The target is the Immunity MXAN-0049 protein domain-containing protein from Bacillus.

Target sequence: MKIWQLTNLLGNDELTTCNKNGQEVFEDGFNGIPMLSTWKPIQMKTYKHMEKADLLSFEGESFPTPPIFTKKAIHILNDLIEDQVECLPLLHETYSCYAVNVTNIFECVDHKKSVSTKYGGYDEFIFIPEKVENQHIFRNSNTQHSLGDLPITSVEIFVSDAFKERVTNSGLKGFRFKLVWESDEKNDE

Starting minibinder sequence: SVRAILRVVARLLRAQRRAGEEGEQRQLAERAKKEFEAAGANVEIDEENGAVIVLIWFETPDGKRYLMRIEAKGRDQSVTISELN

A model of the two together, with the target as the first chain:
Amino acid sequence: MKIWQLTNLLGNDELTTCNKNGQEVFEDGFNGIPMLSTWKPIQMKTYKHMEKADLLSFEGESFPTPPIFTKKAIHILNDLIEDQVECLPLLHETYSCYAVNVTNIFECVDHKKSVSTKYGGYDEFIFIPEKVENQHIFRNSNTQHSLGDLPITSVEIFVSDAFKERVTNSGLKGFRFKLVWESDEKNDE
Amino acid sequence: SVRAILRVVARLLRAQRRAGEEGEQRQLAERAKKEFEAAGANVEIDEENGAVIVLIWFETPDGKRYLMRIEAKGRDQSVTISELN
Repeated sequence: MKIWQLTNLLGNDELTTCNKNGQEVFEDGFNGIPMLSTWKPIQMKTYKHMEKADLLSFEGESFPTPPIFTKKAIHILNDLIEDQVECLPLLHETYSCYAVNVTNIFECVDHKKSVSTKYGGYDEFIFIPEKVENQHIFRNSNTQHSLGDLPITSVEIFVSDAFKERVTNSGLKGFRFKLVWESDEKNDE
Repeated sequence: SVRAILRVVARLLRAQRRAGEEGEQRQLAERAKKEFEAAGANVEIDEENGAVIVLIWFETPDGKRYLMRIEAKGRDQSVTISELN
């Protein structure tokens, strides 16, 4: 079993908000709190023309910063992601696209087995196999706490091997993956 | 306040993405340190294996303490948050 990280991309078209209201929403971040029921689509513009892609970059102040998927990407990935994210509609001149709020947040990293840096963070992620085996897009929460009204989460977005292979086999453009963990080899049976 | 800390994080992360591999990461971190401290956090900056690391200690209104670690190496960024209780 392999877990990949969806990494920051360079070279894909960069979008930003057109107005102050949209910018304030992005500044508050996409932290897994459900937003869809009150969501109003946000007007976007191209900040920097790069390569056309199905994963787009947000240019602006945001924490956590959402990945932006095209409608094509959402359709191809739908059965893997439909209960694990919210797809929040954006308005853009040429793209049909969505800010992706990963709502699938749980303690998936084994803190005792993972290799930590001197002051926290991980040099090596060790996942809990029974927790991630049916999960396709998710974030680790090492806390059940709110930071004020905001949950505290790591910013990494993890995806399954099924997610990564679906992207690779579909011709979707602009996704980049970093292998972050592979389970101990279970006997091939 | 906690929200002020998170706004400084968003500003730093954006600045680091725009700077990329140009070696401005330490200067950006030093500027952010002043903003973090003004927001009520304690900050330490370290460099390790070509990465600039910003360590931010803060407390939430419920009394819990946290360490946030922001690491930047070129265009690669990592942010982690750990509870210290």

All structures and binding outcomes described here are computational predictions, not measurements.

What does Leu55Met/Gln77Tyr do to the starting design? Predicted affinity is about the same, so the start remains the baseline, the design to beat. On strand 2, the binder's Met55 rests against target Tyr119, as leucine does. On strand 4, Tyr77 hydrogen-bonds to target Asn8 where glutamine has no steady partner, but binder Arg17 loses its hydrogen bond to the backbone of target Gly60, which may cancel the gain.

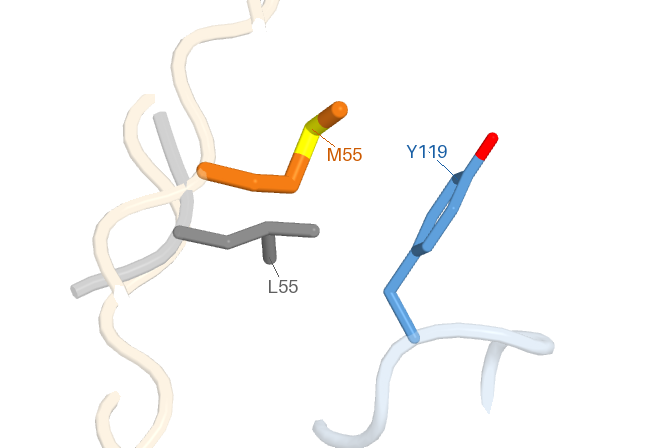
Leu55Met beside target Tyr119, with the old side chain in gray, the new one in orange and target residues in blue. Only one of the repeated predictions is pictured each time, with dashes for its possible hydrogen bonds; only those that persist from model to model count as bonds in the text.

How does Ser78Lys, on strand 4, fare? It leaves predicted binding essentially unchanged and is set aside. Serine only grazes target Glu156, and lysine merely brushes that residue and target Tyr122. The binder shifts, but the new positive charge finds no firm partner.

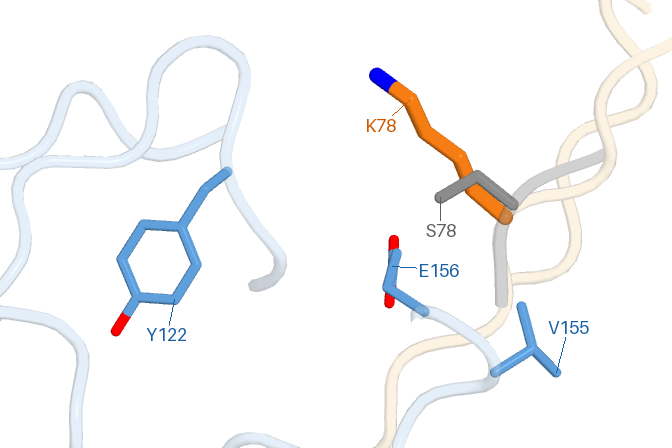
Ser78Lys with target Tyr122, Val155 and Glu156.

Does Thr80Val, further along that strand, matter? Predicted affinity holds roughly level, and the baseline stays. Threonine lies against target Gly121, whereas valine, similar in size but lacking the hydroxyl, only skims target Tyr122. Neither the hydroxyl nor that glycine contact seems essential here.

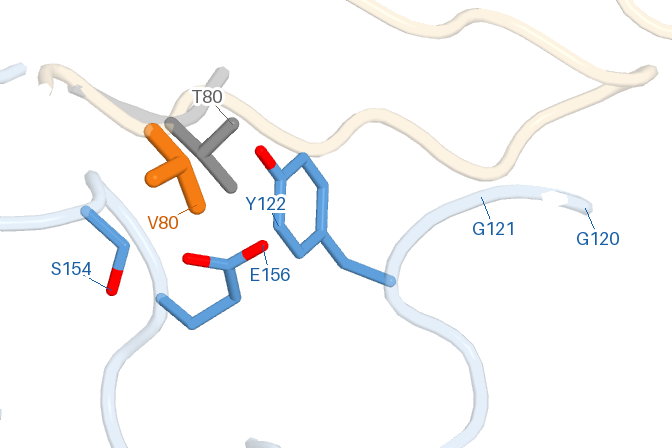
Thr80Val with target Gly120, Gly121, Tyr122, Ser154 and Glu156.

What comes of Tyr66His/Arg75Glu? This candidate is predicted to bind more tightly and becomes the baseline. The binder repositions, and on strand 3, His66 meets target Leu147 where tyrosine meets target Ile152. Loop residue Glu75 keeps arginine's contact with target Leu10 and adds a salt bridge to target Arg176, a natural partner for an acid. Binder Arg18 also gains a salt bridge to target Glu14. The charge reversal plausibly helps, but neither mutation is tested alone.

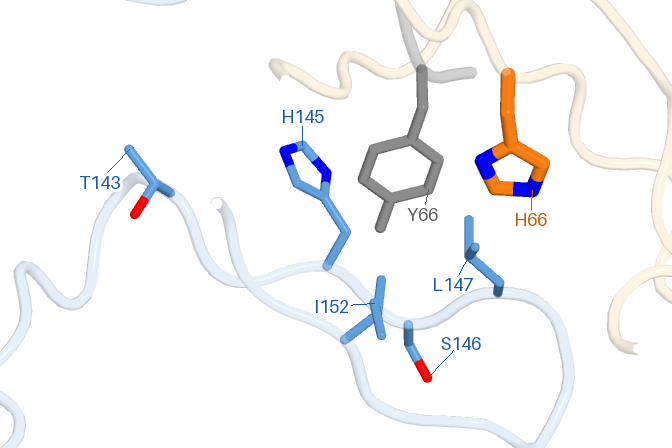
Tyr66His with target Thr143, His145, Ser146, Leu147 and Ile152.

How does Gly20Leu/Asn42Asp compare? Predicted affinity falls, and the pair is dropped. The binder's loop residue Leu20 makes only a glancing contact with target Leu10, and position 42, on strand 1, has no steady target contact in either form. Binder Arg17 loses its hydrogen bond to the backbone of target Asn8. Replacing a flexible glycine might strain the loop, though the direct contacts explain little.

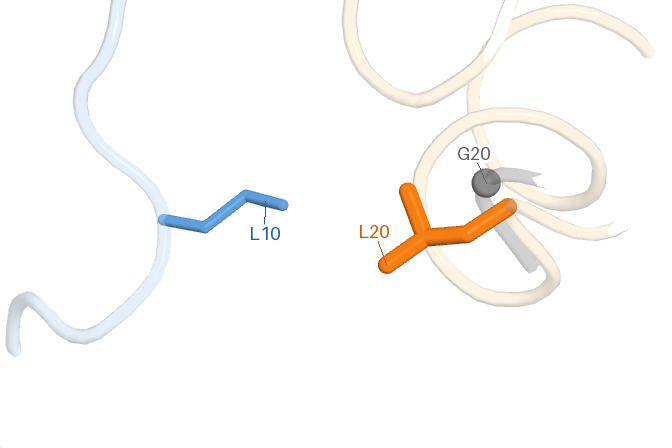
Gly20Leu beside target Leu10.

What happens when Ser78Lys is made on the current baseline? Predicted affinity rises, and the mutation is carried forward. Serine scarcely reaches target Val155, but the longer lysine donates hydrogen bonds to the backbone of target Tyr122 and Asp123. Since the same mutation is neutral in the starting design, its value probably depends on the repositioning that comes with Tyr66His/Arg75Glu.

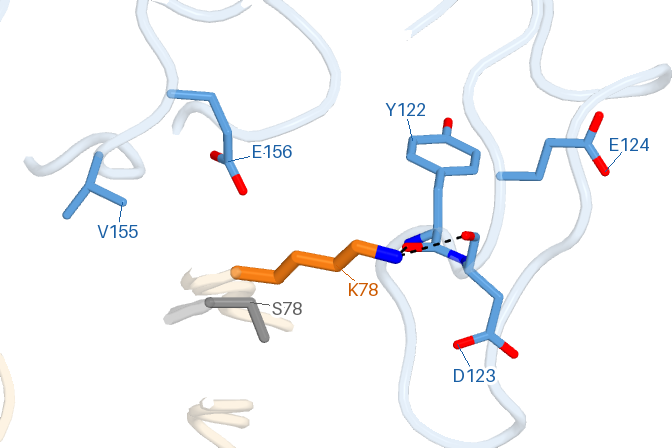
Ser78Lys with target Tyr122, Asp123, Glu124, Val155 and Glu156.

What is the effect of Met68Tyr/Arg69Leu on strand 3? The candidate is predicted to bind far more weakly and is discarded. Binder Tyr68 presses on target Phe63, which methionine only grazes, while Leu69 keeps arginine's contact with target Tyr119 but loses target Thr117. The binder shifts, and its Arg7 and Arg11 no longer lie against target Glu61. The bulky tyrosine may wedge the interface out of position, although the two mutations cannot be separated.

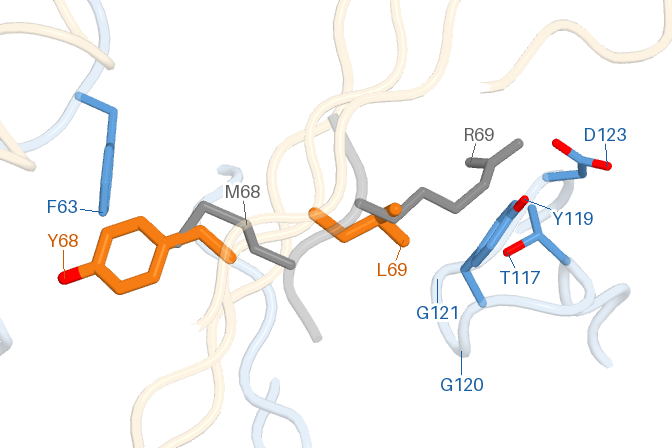
Met68Tyr/Arg69Leu with target Phe63, Thr117, Tyr119, Gly120, Gly121 and Asp123.

Where does Glu75Asn/Ile81Ser leave the design? Predicted affinity is much lower, so the baseline stands. The binder's neutral Asn75 gives up the salt bridge to target Arg176 and most of the contact with target Leu10. On strand 4, Ile81 nestles against target His145 and Ile152, which the small, polar serine hardly reaches. A charge pair and nonpolar packing disappear together, and either loss could be responsible.

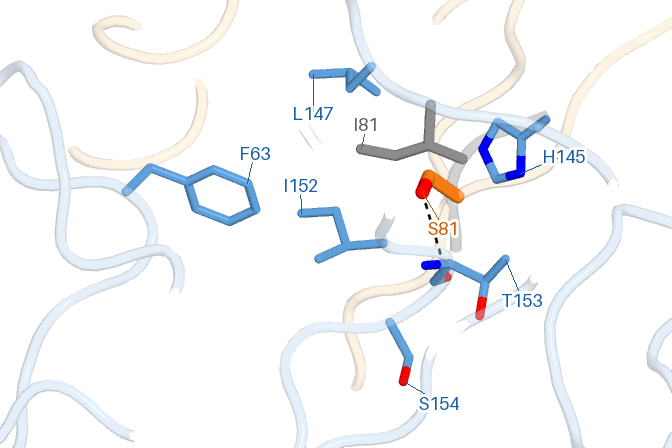
Ile81Ser with target Phe63, His145, Leu147, Ile152, Thr153 and Ser154.

How does the binder respond to Leu55Val/Val79Asp? Its predicted affinity falls sharply, and neither mutation is kept. The shorter Val55 nearly loses touch with target Tyr119. On strand 4, Val79 sits against target Phe63 and Val155, while aspartate instead contacts target Ser154 and hydrogen-bonds to the Val155 backbone. That bond may be poor compensation for putting a charge by a hydrophobic patch, though the shortened residue 55 could also contribute.

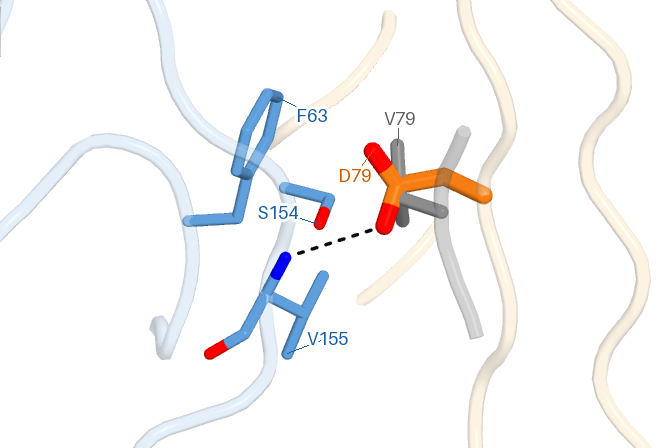
Val79Asp with target Phe63, Ser154 and Val155.

What about Arg69Val/Ser82Val? Predicted affinity is higher, making this the new baseline. The binder's Val69 retains the contact with target Tyr119 but not Thr117, and residue 82 only brushes target Tyr119 and His145 in either form. Binder Glu48 gains a salt bridge to target Lys118, and binder Lys78 trades its backbone hydrogen bonds for a salt bridge to target Asp123. Valine suits strands, so the pair may steady the sheet. Arg69 appears dispensable, which casts more suspicion on the tyrosine in Met68Tyr/Arg69Leu.

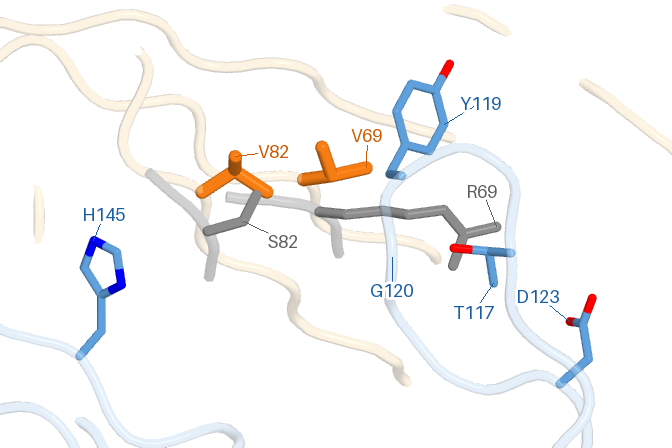
Arg69Val/Ser82Val with target Thr117, Tyr119, Gly120, Asp123 and His145.

Does Arg18Lys/Gly23Glu make a difference? This candidate is predicted to bind much more weakly and is rejected. On helix 1, binder Arg18 forms salt bridges with target Glu14 and Glu59. Lysine carries the same charge but holds neither, ending up near the like-charged target Lys48. Arginine's broad, forked tip may be needed to span both acids. Binder position 23, on helix 2, has no steady target contact either way, but an indirect effect remains possible.

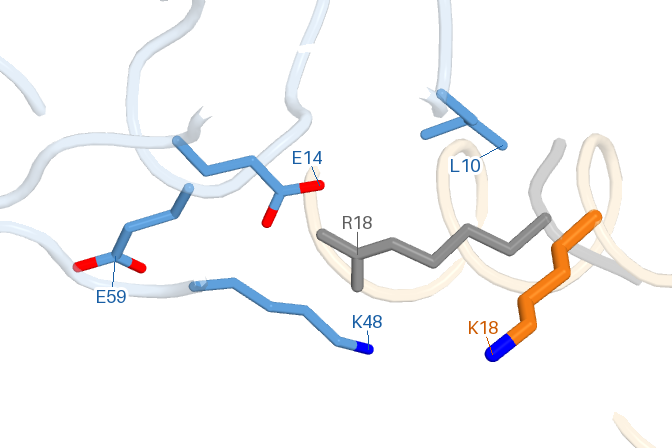
Arg18Lys with target Leu10, Glu14, Lys48 and Glu59.

What does Ala10Leu do on helix 1? Predicted affinity falls steeply, so alanine stays. Alanine fits against target Glu61, and leucine reaches target Glu27 and Pro64 as well. However, binder Arg7 and Arg11 lose their packing against Glu61, and binder Leu6 leaves target Leu147. The larger side chain seems to crowd a close fit, gaining contacts at its neighbors' expense.

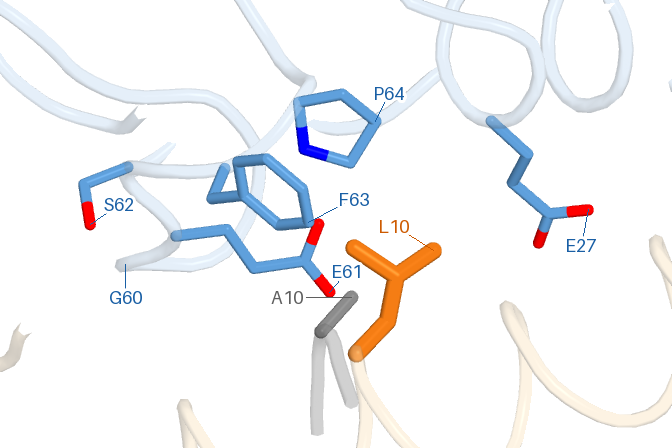
Ala10Leu with target Glu27, Gly60, Glu61, Ser62, Phe63 and Pro64.

How does Leu6Asp/Asp76Gln turn out? Far weaker binding is predicted, and the baseline is retained. On helix 1, Leu6 covers the hydrophobic target residues Phe63 and Leu147. Aspartate abandons both and sits loosely by target Glu27 and Asp28, which may repel it. On strand 4, neutral Gln76 loses aspartate's salt bridges to target Arg176 and Lys178. The binder shifts, and either mutation could account for the drop.

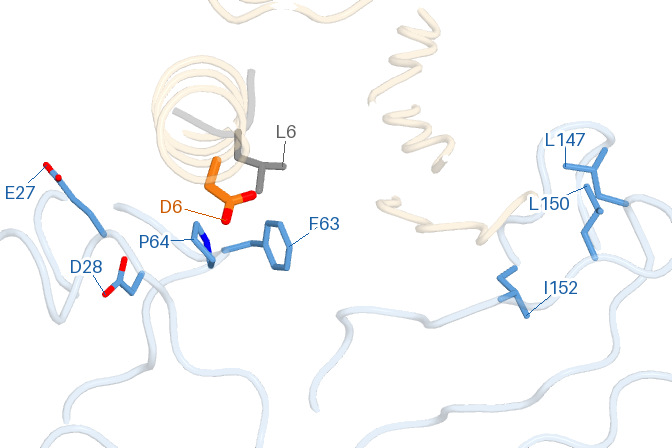
Leu6Asp with target Glu27, Asp28, Phe63, Pro64, Leu147, Leu150 and Ile152.

What follows from Thr60Ser, on strand 2? Predicted affinity hardly moves, and threonine is kept. Threonine touches target Leu147 and Gly148. Serine holds on to Leu147, while binder Asp62 picks up Gly148, so the missing methyl group appears to matter little.

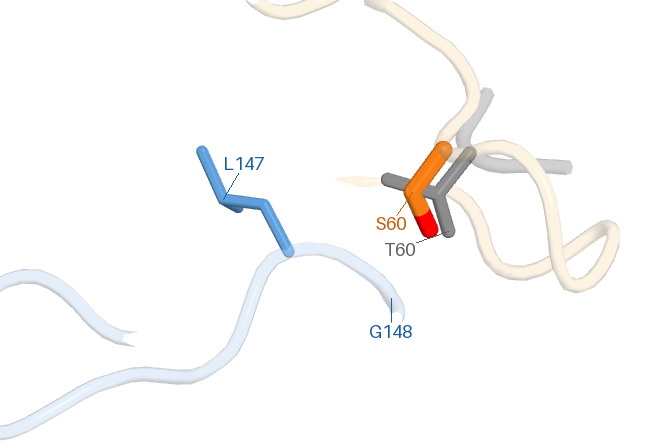
Thr60Ser with target Leu147 and Gly148.

How does Lys78Trp affect the design? It is predicted to bind more weakly, so lysine remains. Tryptophan cannot reproduce the salt bridge to target Asp123, and its large ring only skims target Tyr122, Glu156 and Lys178. A well-placed positive charge seems to be worth more here than bulk.

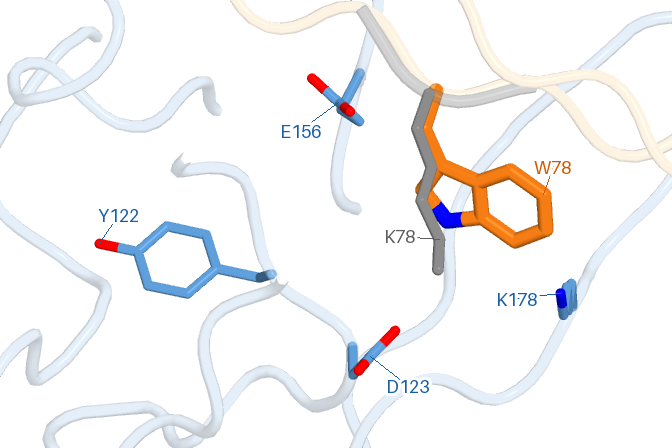
Lys78Trp with target Tyr122, Asp123, Glu156 and Lys178.

The best design overall carries Tyr66His/Arg69Val/Arg75Glu/Ser78Lys/Ser82Val. It is predicted to bind far more tightly than the start, with a confidently modelled interface.

Final sequence: SVRAILRVVARLLRAQRRAGEEGEQRQLAERAKKEFEAAGANVEIDEENGAVIVLIWFETPDGKRHLMVIEAKGEDQKVTIVELN

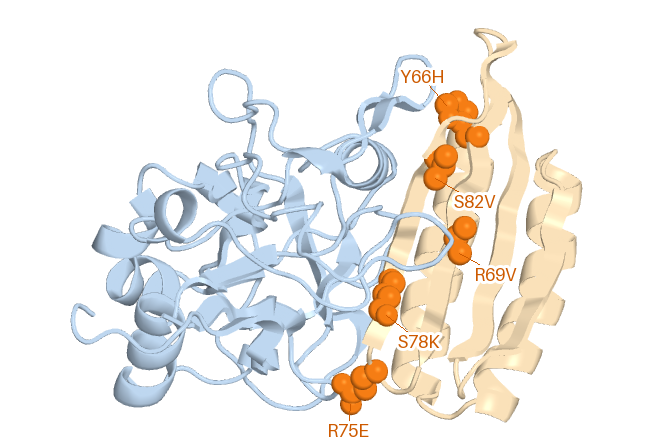
The whole final complex, with the target in pale blue, the binder in pale orange and side chains that differ from the start as orange spheres.

The predictions favor a binder that covers the target's hydrophobic patches with mostly nonpolar side chains. Binder Leu6, Val9, Leu13 and Val79 surround target Phe63, while binder Val2, Leu6, Phe58, Thr60 and His66 meet target Leu147. Binder Ile53, Leu55 and Val69 lie against target Tyr119, and binder Ile81 against target His145.

Around these patches, the predictions favor complementary charge. Arginines at binder positions 3, 7, 11, 14 and 18 face the target's acidic Glu14, Glu27, Asp28, Glu59 and Glu61. Acids at binder positions 75 and 76 pair with target Arg176 and Lys178, binder Glu48 with target Lys118, and binder Lys78 with target Asp123.

Conservative swaps at binder positions 60 and 80 appear tolerated. The clearest things to avoid, each tested alone, are a bulky leucine at position 10 and tryptophan in place of the lysine at 78. With less certainty, because the mutations come in pairs, the predictions also disfavor acids at 6 or 79, tyrosine at 68, smaller residues at 55 or 81, lysine at 18, neutral residues at 75 or 76, and replacing the glycines at 20 or 23.